Nanobody variants against PTS lactose/cellobiose transporter subunit IIA

The target is PTS lactose/cellobiose transporter subunit IIA from Bacillota.

Target sequence: MNNLELSSFKIISSVGMAKSSYIEAMNAAEKGNFDLADEKIKEGEKFFSEGHEAHSGLIQQESSGDDIKLSLLLMHAEDQLMSAETIKIMAKEVIKLNNRIQNL

Starting nanobody, numbered sequentially along the chain: ELQLVESGGGLVQAGGSLTVSCAASGFTFSNTMMHWSRQAPGKERELVATIMPGYPPQYADTVKGRFTISRDNAKNTLYLQMNSLKPEDTAMYYCARHDFAGLGGHYWGQGTQVTVSG

Here is the predicted structure of the unmutated complex.
């Protein structure tokens, strides 16, 4: 397995953990457990940072003039990073809405 | 209908071995990226091992050399063989499937408890 494939694996794995944590945060908020929801947001942010670090290594490689070979695995890793940021934003909004509903 | 059911957890003494299993259904198991993760009380969730068809398995540094992830495509079953177990390995162990369709990241089972004493 080459370094590009390893980096793509790490991005997909870590960011997948982040997305799962954000979904769990929304589920916790739906059940009224806002402390757990906040913990799951922080857990997701930690996993996202791990994936983003792996991705930053690829950016630096390309910036130093080394070609990066495109593959479906790398393209999937890239789309997962963007998807995780979007899900985080939505999870935070779902938490806010559930908190308002619980206080009505 | 996607299902992941972990089993095989239990109490084991330090230095011992245990295999946990994950029965999978509702998707094409043979071409899917699968994971084991774990979480101990009061600890952060940790990605333990990953397997994808066509690639070597990957392991967290904390378990490398002691744990082996494997799959049986005929039985749609994922395994984690855990050797040289330590009290620090005490955790709920979760099987996960990566969702290549992109909405959910990883889908998790309910977990199986592994407790290492001594």
């Amino acid at each position: 397995m080459n370094n590009l494939e390893l980096s793509s694996f790490k991005i997909i794995s870590s960011v997948g953990m982040a997305k799962s944590s954000y979904i769990e945060a929304m589920n916790a908020a739906e059940k009224g457990n806002f402390d757990l929801a906040d913990e799951k947001i922080k857990e997701g942010e930690k996993f996202f940072s791990e994936g983003h670090e792996a991705h930053s290594g690829l950016i630096q490689q390309e910036s130093s003039g080394d070609d990066i070979k495109l593959s479906l695995l790398l393209m999937h890793a890239e789309d997962q990073l963007m998807s995780a940021e979007t899900i985080k934003i939505m999870a935070k909004e779902v938490i806010k809405l559930n908190n308002r509903i619980q206080n009505l | 209908e996607l299902q992941l059911v972990e089993s095989g957890g239990g109490l084991v003494q330090a230095g011992g071995s245990l295999t946990v299993s994950c029965a999978a259904s509702g998707f094409t198991f043979s071409n899917t990226m699968m994971h084991w993760s774990r979480q101990a009380p009061g600890k952060e969730r940790e990605l333990v091992a990953t397997i994808m068809p066509g690639y070597p398995p990957q392991y967290a540094d904390t378990v490398k050399g002691r744990f082996t992830i494997s799959r049986d495509n005929a039985k749609n079953t994922l395994y984690l063989q855990m050797n040289s177990l330590k009290p620090e390995d005490t955790a709920m162990y979760y099987c996960a499937r990566h969702d290549f369709a992109g909405l959910g990241g990883h889908y998790w089972g309910q977990g199986t408890q592994v407790t290492v004493s001594g």

All structures and outcomes here are computed rather than measured, and real binding may differ.

The first step combines Gln58Tyr in the binder's CDR2 with Phe100Leu in CDR3. Gln58 grazes the target's Met1 and Leu6, while Phe100 rests on its His76. It would seem that the pair leaves predicted affinity far lower. The variant cannot be placed reliably on the target, so no contacts explain the loss, and the starting design remains the baseline.

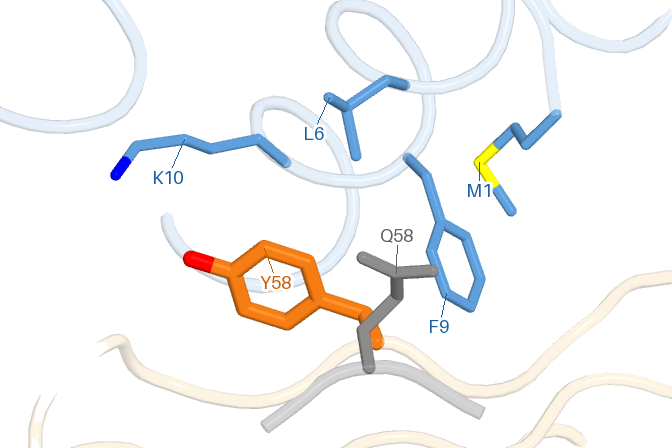
Gln58Tyr, with the old side chain in gray, the new one in orange, and target Met1, Leu6, Phe9 and Lys10 in blue. These views use one predicted model apiece and draw its polar contacts as dashes; a bond that most other predictions lack is treated as absent in the text.

The next step, Gln58Ile alone, replaces the same glutamine near target Met1 and Leu6. This variant is expected to keep roughly the affinity of the baseline. Isoleucine reaches target Phe9, a reasonable nonpolar pairing that brings no evident benefit here, and the change is set aside.

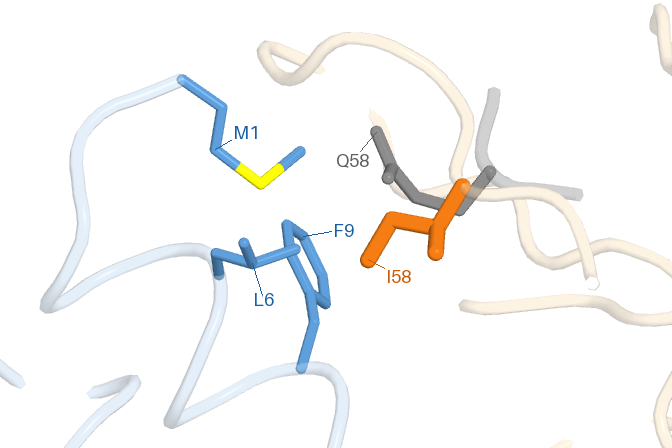
Gln58Ile beside target Met1, Leu6 and Phe9.

Thr50Ser in CDR2 comes with His106Leu in CDR3. Thr50 touches target Phe9; His106 lies over target Gly16 and Met17 and hydrogen-bonds to the backbone of Ser13. Here the call is that predicted binding is up. Ser50 still touches Phe9, and Leu106 covers the same patch without the Ser13 bond. Binder Arg45 gains a hydrogen bond to target Ser21, while binder His98 loses one to His76. Leucine may suit the nonpolar Gly16 and Met17 surface, but the credit cannot be divided. Both changes enter the baseline.

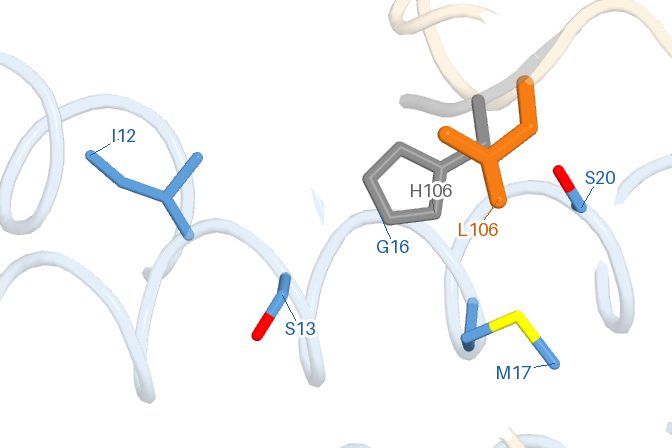
His106Leu with target Ile12, Ser13, Gly16, Met17 and Ser20.

Ser50Gly removes a side chain lying against target Phe9, and Gly104Leu adds one where CDR3 skims target Lys19 and Ile23. The prediction flags affinity as sharply down. No dependable bound arrangement emerges, which leaves the cause open, and neither change is kept.

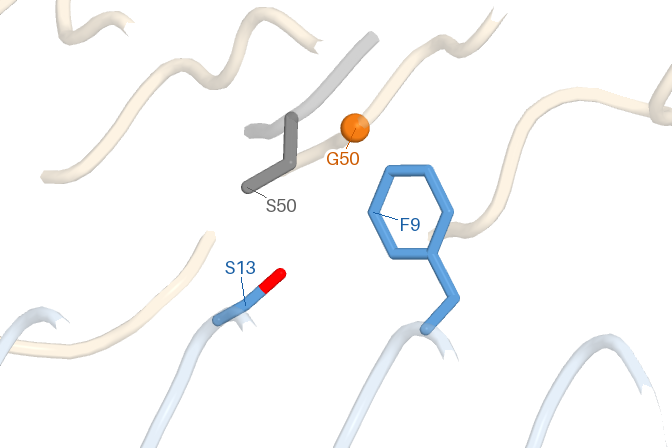
Ser50Gly near target Phe9 and Ser13.

The binder is next altered by Gln58Ile and Phe100Gln. In this baseline Gln58 contacts target Leu6 and Phe9, and Phe100 contacts His76. The modelled grip is tightened. Ile58 lies against Phe9 and Lys10, and Gln100 has no lasting partner. Binder Ser50 gains a hydrogen bond to target Ser13, while binder Tyr55 leaves Phe9 and the Leu106 backbone loses its bond to target Ser20. Isoleucine plausibly fits the aromatic ring and the lysine's hydrocarbon stem, but it was neutral alone, so the gain may depend on Gln100 or the newer background. Both changes are carried forward.

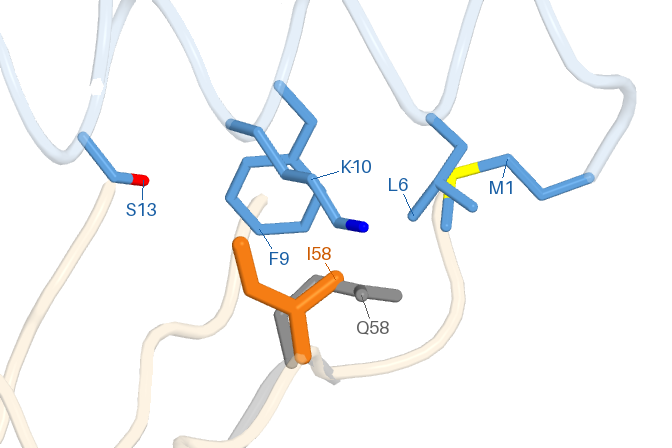
Gln58Ile among target Met1, Leu6, Phe9, Lys10 and Ser13.

Gly104Leu is now tried alone, at a glycine that only brushes target Lys19. It would seem to leave predicted affinity about where it was. The leucine makes little contact; binder Gly102 gains a backbone hydrogen bond to Lys19, and binder Leu103 comes off target Ile23. This tolerance points toward Ser50Gly as the trouble in the earlier pair, although the baselines differ. Gly104 stays.

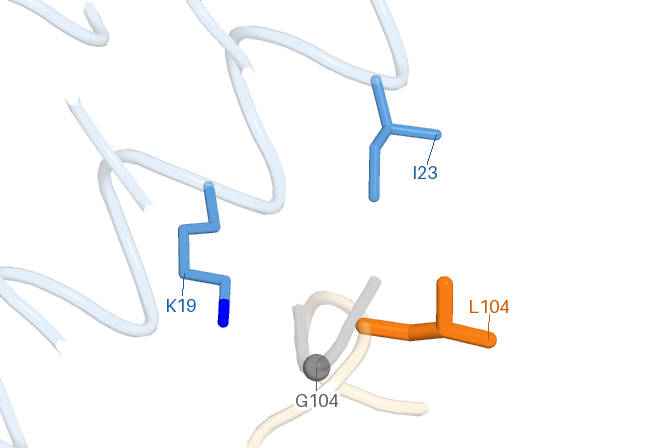
Gly104Leu beside target Lys19 and Ile23.

His98Phe and Gly105Ile change two lightly engaged CDR3 positions, His98 near target Ile12 and Gly16, and Gly105 near Gly16, Lys19, Ser20 and Ile23. The variant is predicted to lose much of its affinity. Phe98 meets Ile12, and Ile105 meets Lys19 and Ile23, while binder Leu103 loses Ile23. The added contacts do not explain the drop; histidine's polar ring may matter, or a beta-branched residue may strain the loop. The baseline stands.

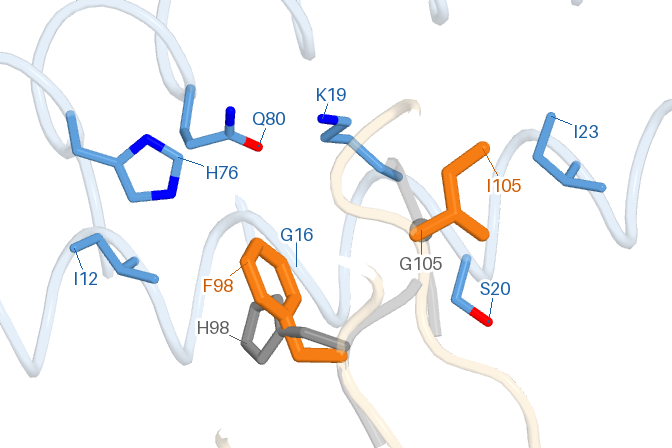
His98Phe and Gly105Ile with target residues including Ile12, Lys19, Ile23 and His76.

Ser50Gln and Pro56Tyr both fall in CDR2, where Ser50 touches target Phe9 and bonds to Ser13, and Pro56 rests on Met1. The call for this pair is that computed binding is far down. Gln50 keeps the hydrogen bond but loses Phe9, Tyr56 hardly reaches Met1, and binder framework residue Leu47 parts from target Ser13 and Met17. A longer residue at 50 may wedge the surfaces apart, or losing proline may reshape the loop. Both are dropped.

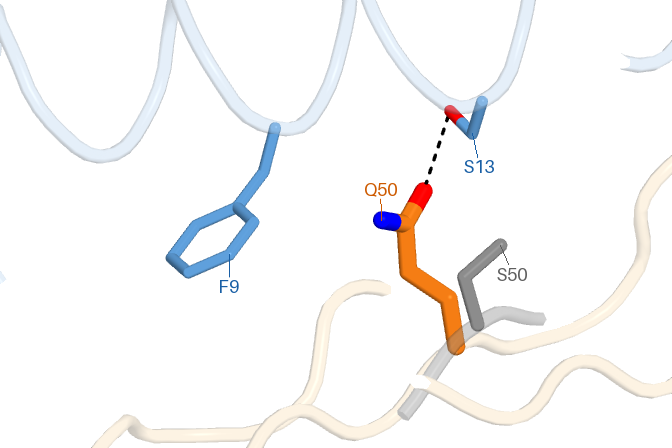
Ser50Gln with target Phe9 and Ser13.

Ser50Asn and Pro56Arg replace the same serine, at target Phe9 and Ser13, and the same proline, at Met1. Predicted affinity is flagged as steeply down. There is no trustworthy bound structure to interpret, though the result fits a need for a compact residue at 50, proline at 56, or both. The baseline is unchanged.

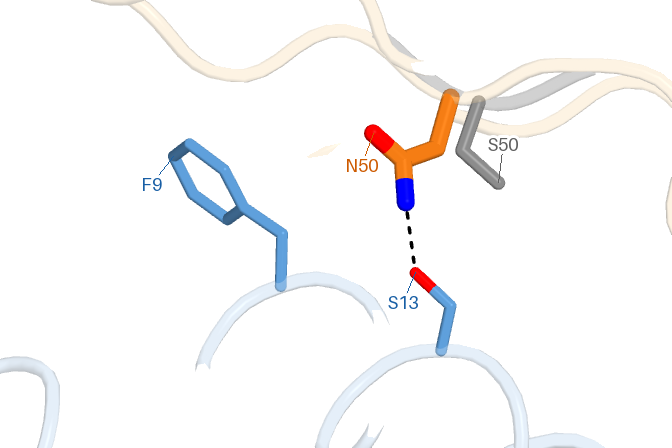
Ser50Asn with target Phe9 and Ser13.

The binder then takes Met33Leu in CDR1 together with Ile58Gln. Met33 spans target Phe9, Ile12 and Ser13, and Ile58 contacts Phe9 and Lys10. Its predicted hold is loosened. Both new residues retain only Phe9, although binder Met52 picks up Ile12. Thinner coverage of this target helix is a likely cause, attributable to either change, and neither is adopted.

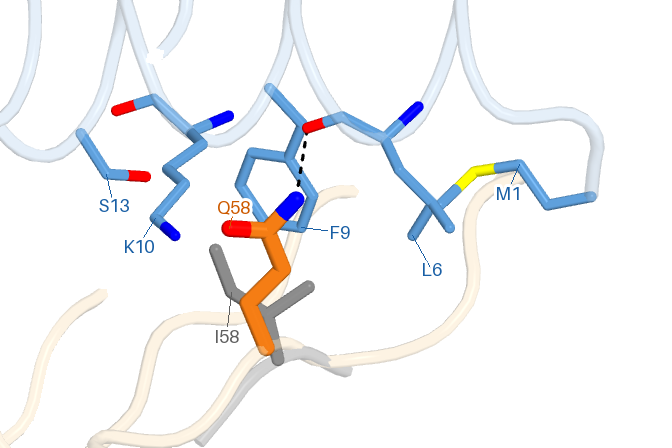
Ile58Gln among target Met1, Leu6, Phe9, Lys10 and Ser13.

Leu103Gly removes a CDR3 side chain that leans on target Ile23. It would seem that computed affinity stays about the same. Glycine makes only glancing contact with target Lys19 and Ile87, suggesting that the Ile23 contact contributes little. Leu103 remains in the baseline.

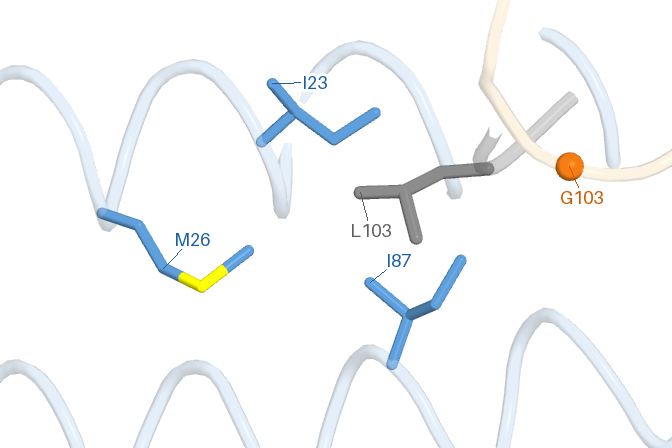
Leu103Gly near target Ile23, Met26 and Ile87.

Ile58Gln and Leu106His restore two starting residues. Ile58 sits against target Phe9 and Lys10, and Leu106 against Gly16, Met17 and Ser20. The variant is expected to lose affinity. Gln58 trades Lys10 for Leu6. His106 hydrogen-bonds to target Ser13 and Ser20, and binder His98 to His76, while binder Ser50 loses its Ser13 bond. The restored polar contacts apparently do not replace nonpolar packing at one or both positions, so Ile58 and Leu106 stay.

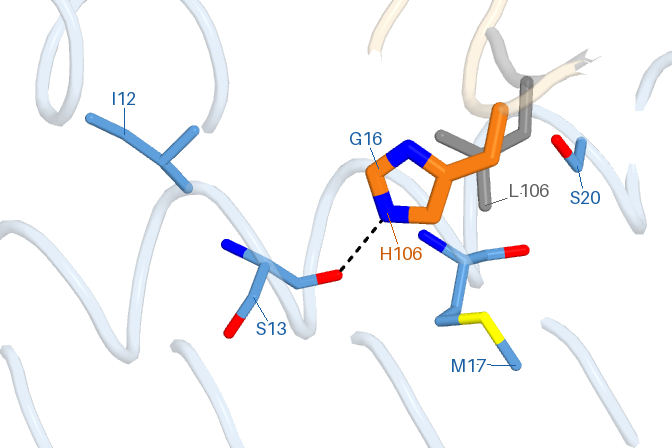
Leu106His with target Ile12, Ser13, Gly16, Met17 and Ser20.

Gly105Leu alone replaces the glycine that skirts target Gly16, Lys19, Ser20 and Ile23. The call here is that modelled binding is up. Leucine itself only brushes Lys19 and Ile23. Elsewhere, binder Tyr55 regains target Phe9 and the Gln100 backbone bonds to target His76, while the Ser50 hydrogen bond and some packing by binder Leu103 and Trp108 are lost. The benefit may be indirect, through a loop shape that leucine favors and that isoleucine, tried alongside His98Phe, need not share. Leu105 joins the baseline.

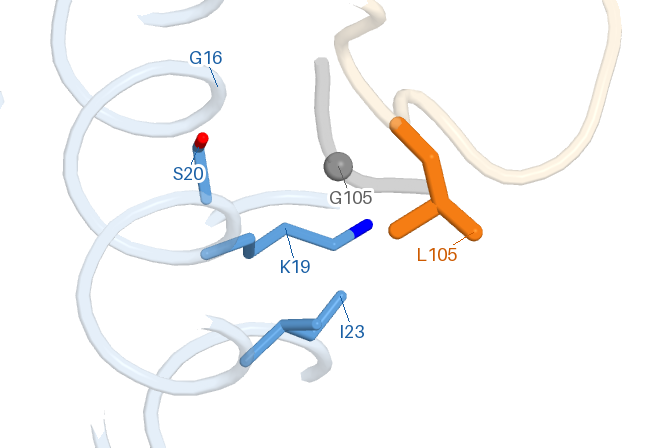
Gly105Leu beside target Gly16, Lys19, Ser20 and Ile23.

Ser50Phe and Ile58Leu change two residues that touch target Phe9, with Ile58 also reaching Lys10. The prediction marks affinity as far down. Phe50 contacts Phe9 and Ser13, Leu58 shifts toward Met1 and Leu6, and binder His35 loses Ser13. Crowding by the ring would fit the other enlargements at 50, although Leu58 may contribute. Neither is retained.

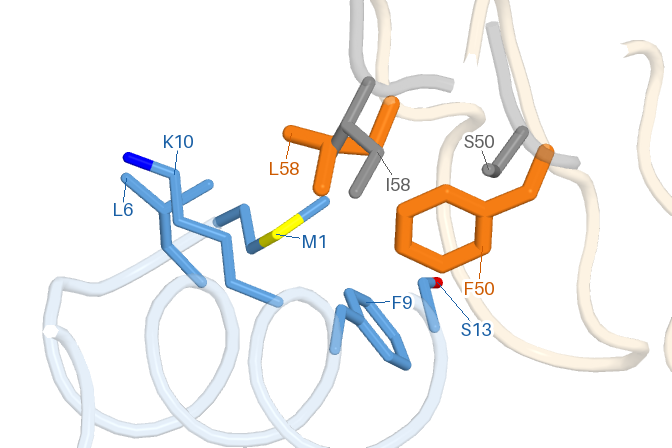
Ile58Leu and Ser50Phe with target Met1, Leu6, Phe9, Lys10 and Ser13.

The binder is altered by Met52Tyr in CDR2 and by Gln100Tyr. Met52 bridges target Phe9 and Leu73, and Gln100 bonds to His76 through its backbone. The expected grip is weakened. Tyr100 keeps that bond and adds contact with Ile12, Leu73 and His76, but Tyr52 loses Leu73 and binder Met33 loses Ser13. Flexible methionine may fit here better than a rigid ring, though the pair does not isolate it. The baseline holds.

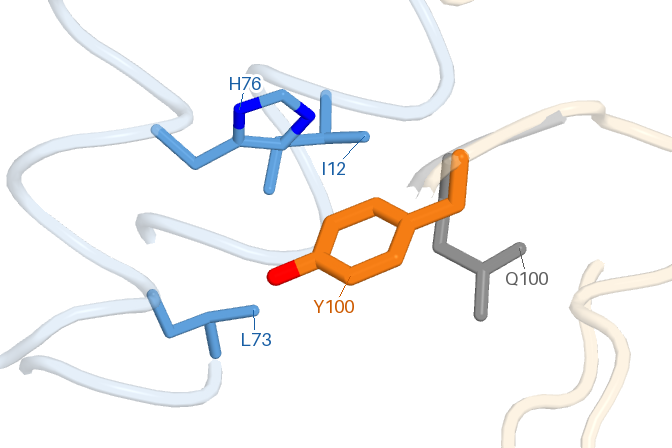
Gln100Tyr with target Ile12, Leu73 and His76.

His98Leu and Gln100Thr replace a histidine now resting on target Ile12 and the glutamine bonded to His76. It would seem that predicted affinity ends up much lower. Thr100 preserves the backbone bond, while Leu98 only grazes Ile12 and Gly16. Together with the His98Phe pair, this suggests that histidine's shape or polarity matters, without proving it. Both changes are discarded.

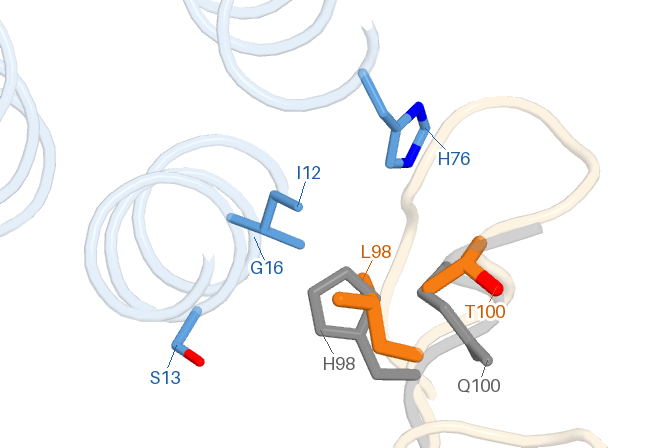
His98Leu and Gln100Thr with target Ile12, Ser13, Gly16 and His76.

Met33Leu and Met52Val replace the methionines around target Phe9, the first also touching Ile12 and Ser13, the second Leu73. The variant is predicted to lose affinity heavily. Leu33 gives up Ser13 and Val52 gives up Leu73, probably because shorter, branched side chains lack methionine's reach. Neither is kept.

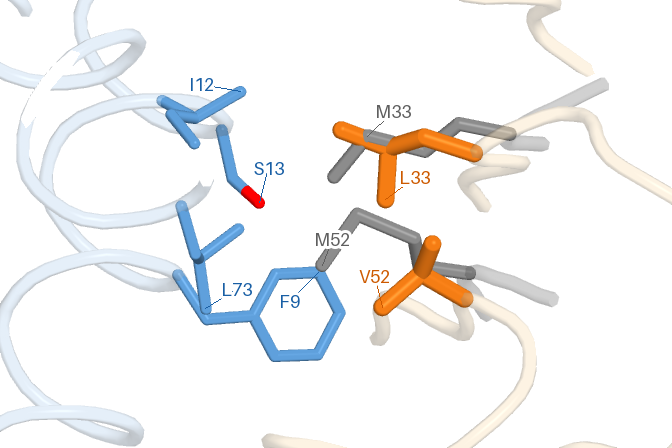
Met33Leu and Met52Val with target Phe9, Ile12, Ser13 and Leu73.

The best design of the series carries Thr50Ser, Gln58Ile, Phe100Gln, Gly105Leu and His106Leu. Its interface is modelled with confidence, and it is predicted to bind far better than the start.

Final sequence: ELQLVESGGGLVQAGGSLTVSCAASGFTFSNTMMHWSRQAPGKERELVASIMPGYPPIYADTVKGRFTISRDNAKNTLYLQMNSLKPEDTAMYYCARHDQAGLGLLYWGQGTQVTVSG

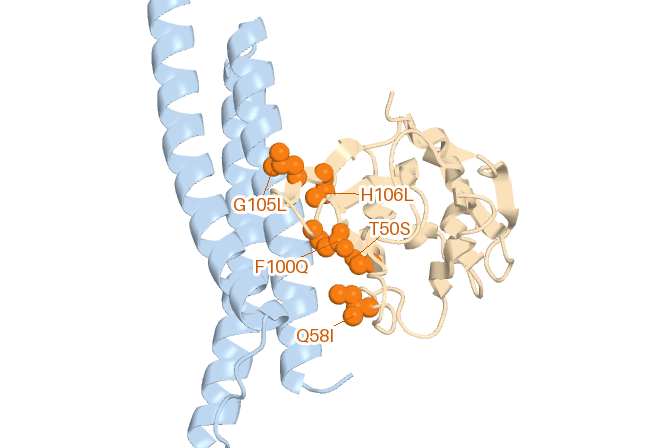
The final complex, with the target in pale blue, the binder in pale orange and side chains that differ from the start as orange spheres.

The predictions favor a binder that surrounds target Phe9 and its neighbors with largely nonpolar side chains: flexible methionines at 33 and 52, tyrosine at 55 and isoleucine at 58. Binder Leu47, Leu106 and Trp108 cover target Met17. On the binder's framework, Glu44 forms a salt bridge with target Lys46, and Arg45 with Glu24 and Glu43, though neither was varied. In CDR3, leucine is favored over glycine at 105, position 100 can manage with a backbone contact, and side chains at 103 and 104 seem to matter little.

The predictions also favor keeping a small hydroxyl residue at 50, proline at 56 and histidine at 98. The changes to avoid, each inferred from paired substitutions, are glycine or larger side chains such as asparagine, glutamine and phenylalanine at 50, nonpolar replacements for His98, and branched or aromatic substitutes for the methionines.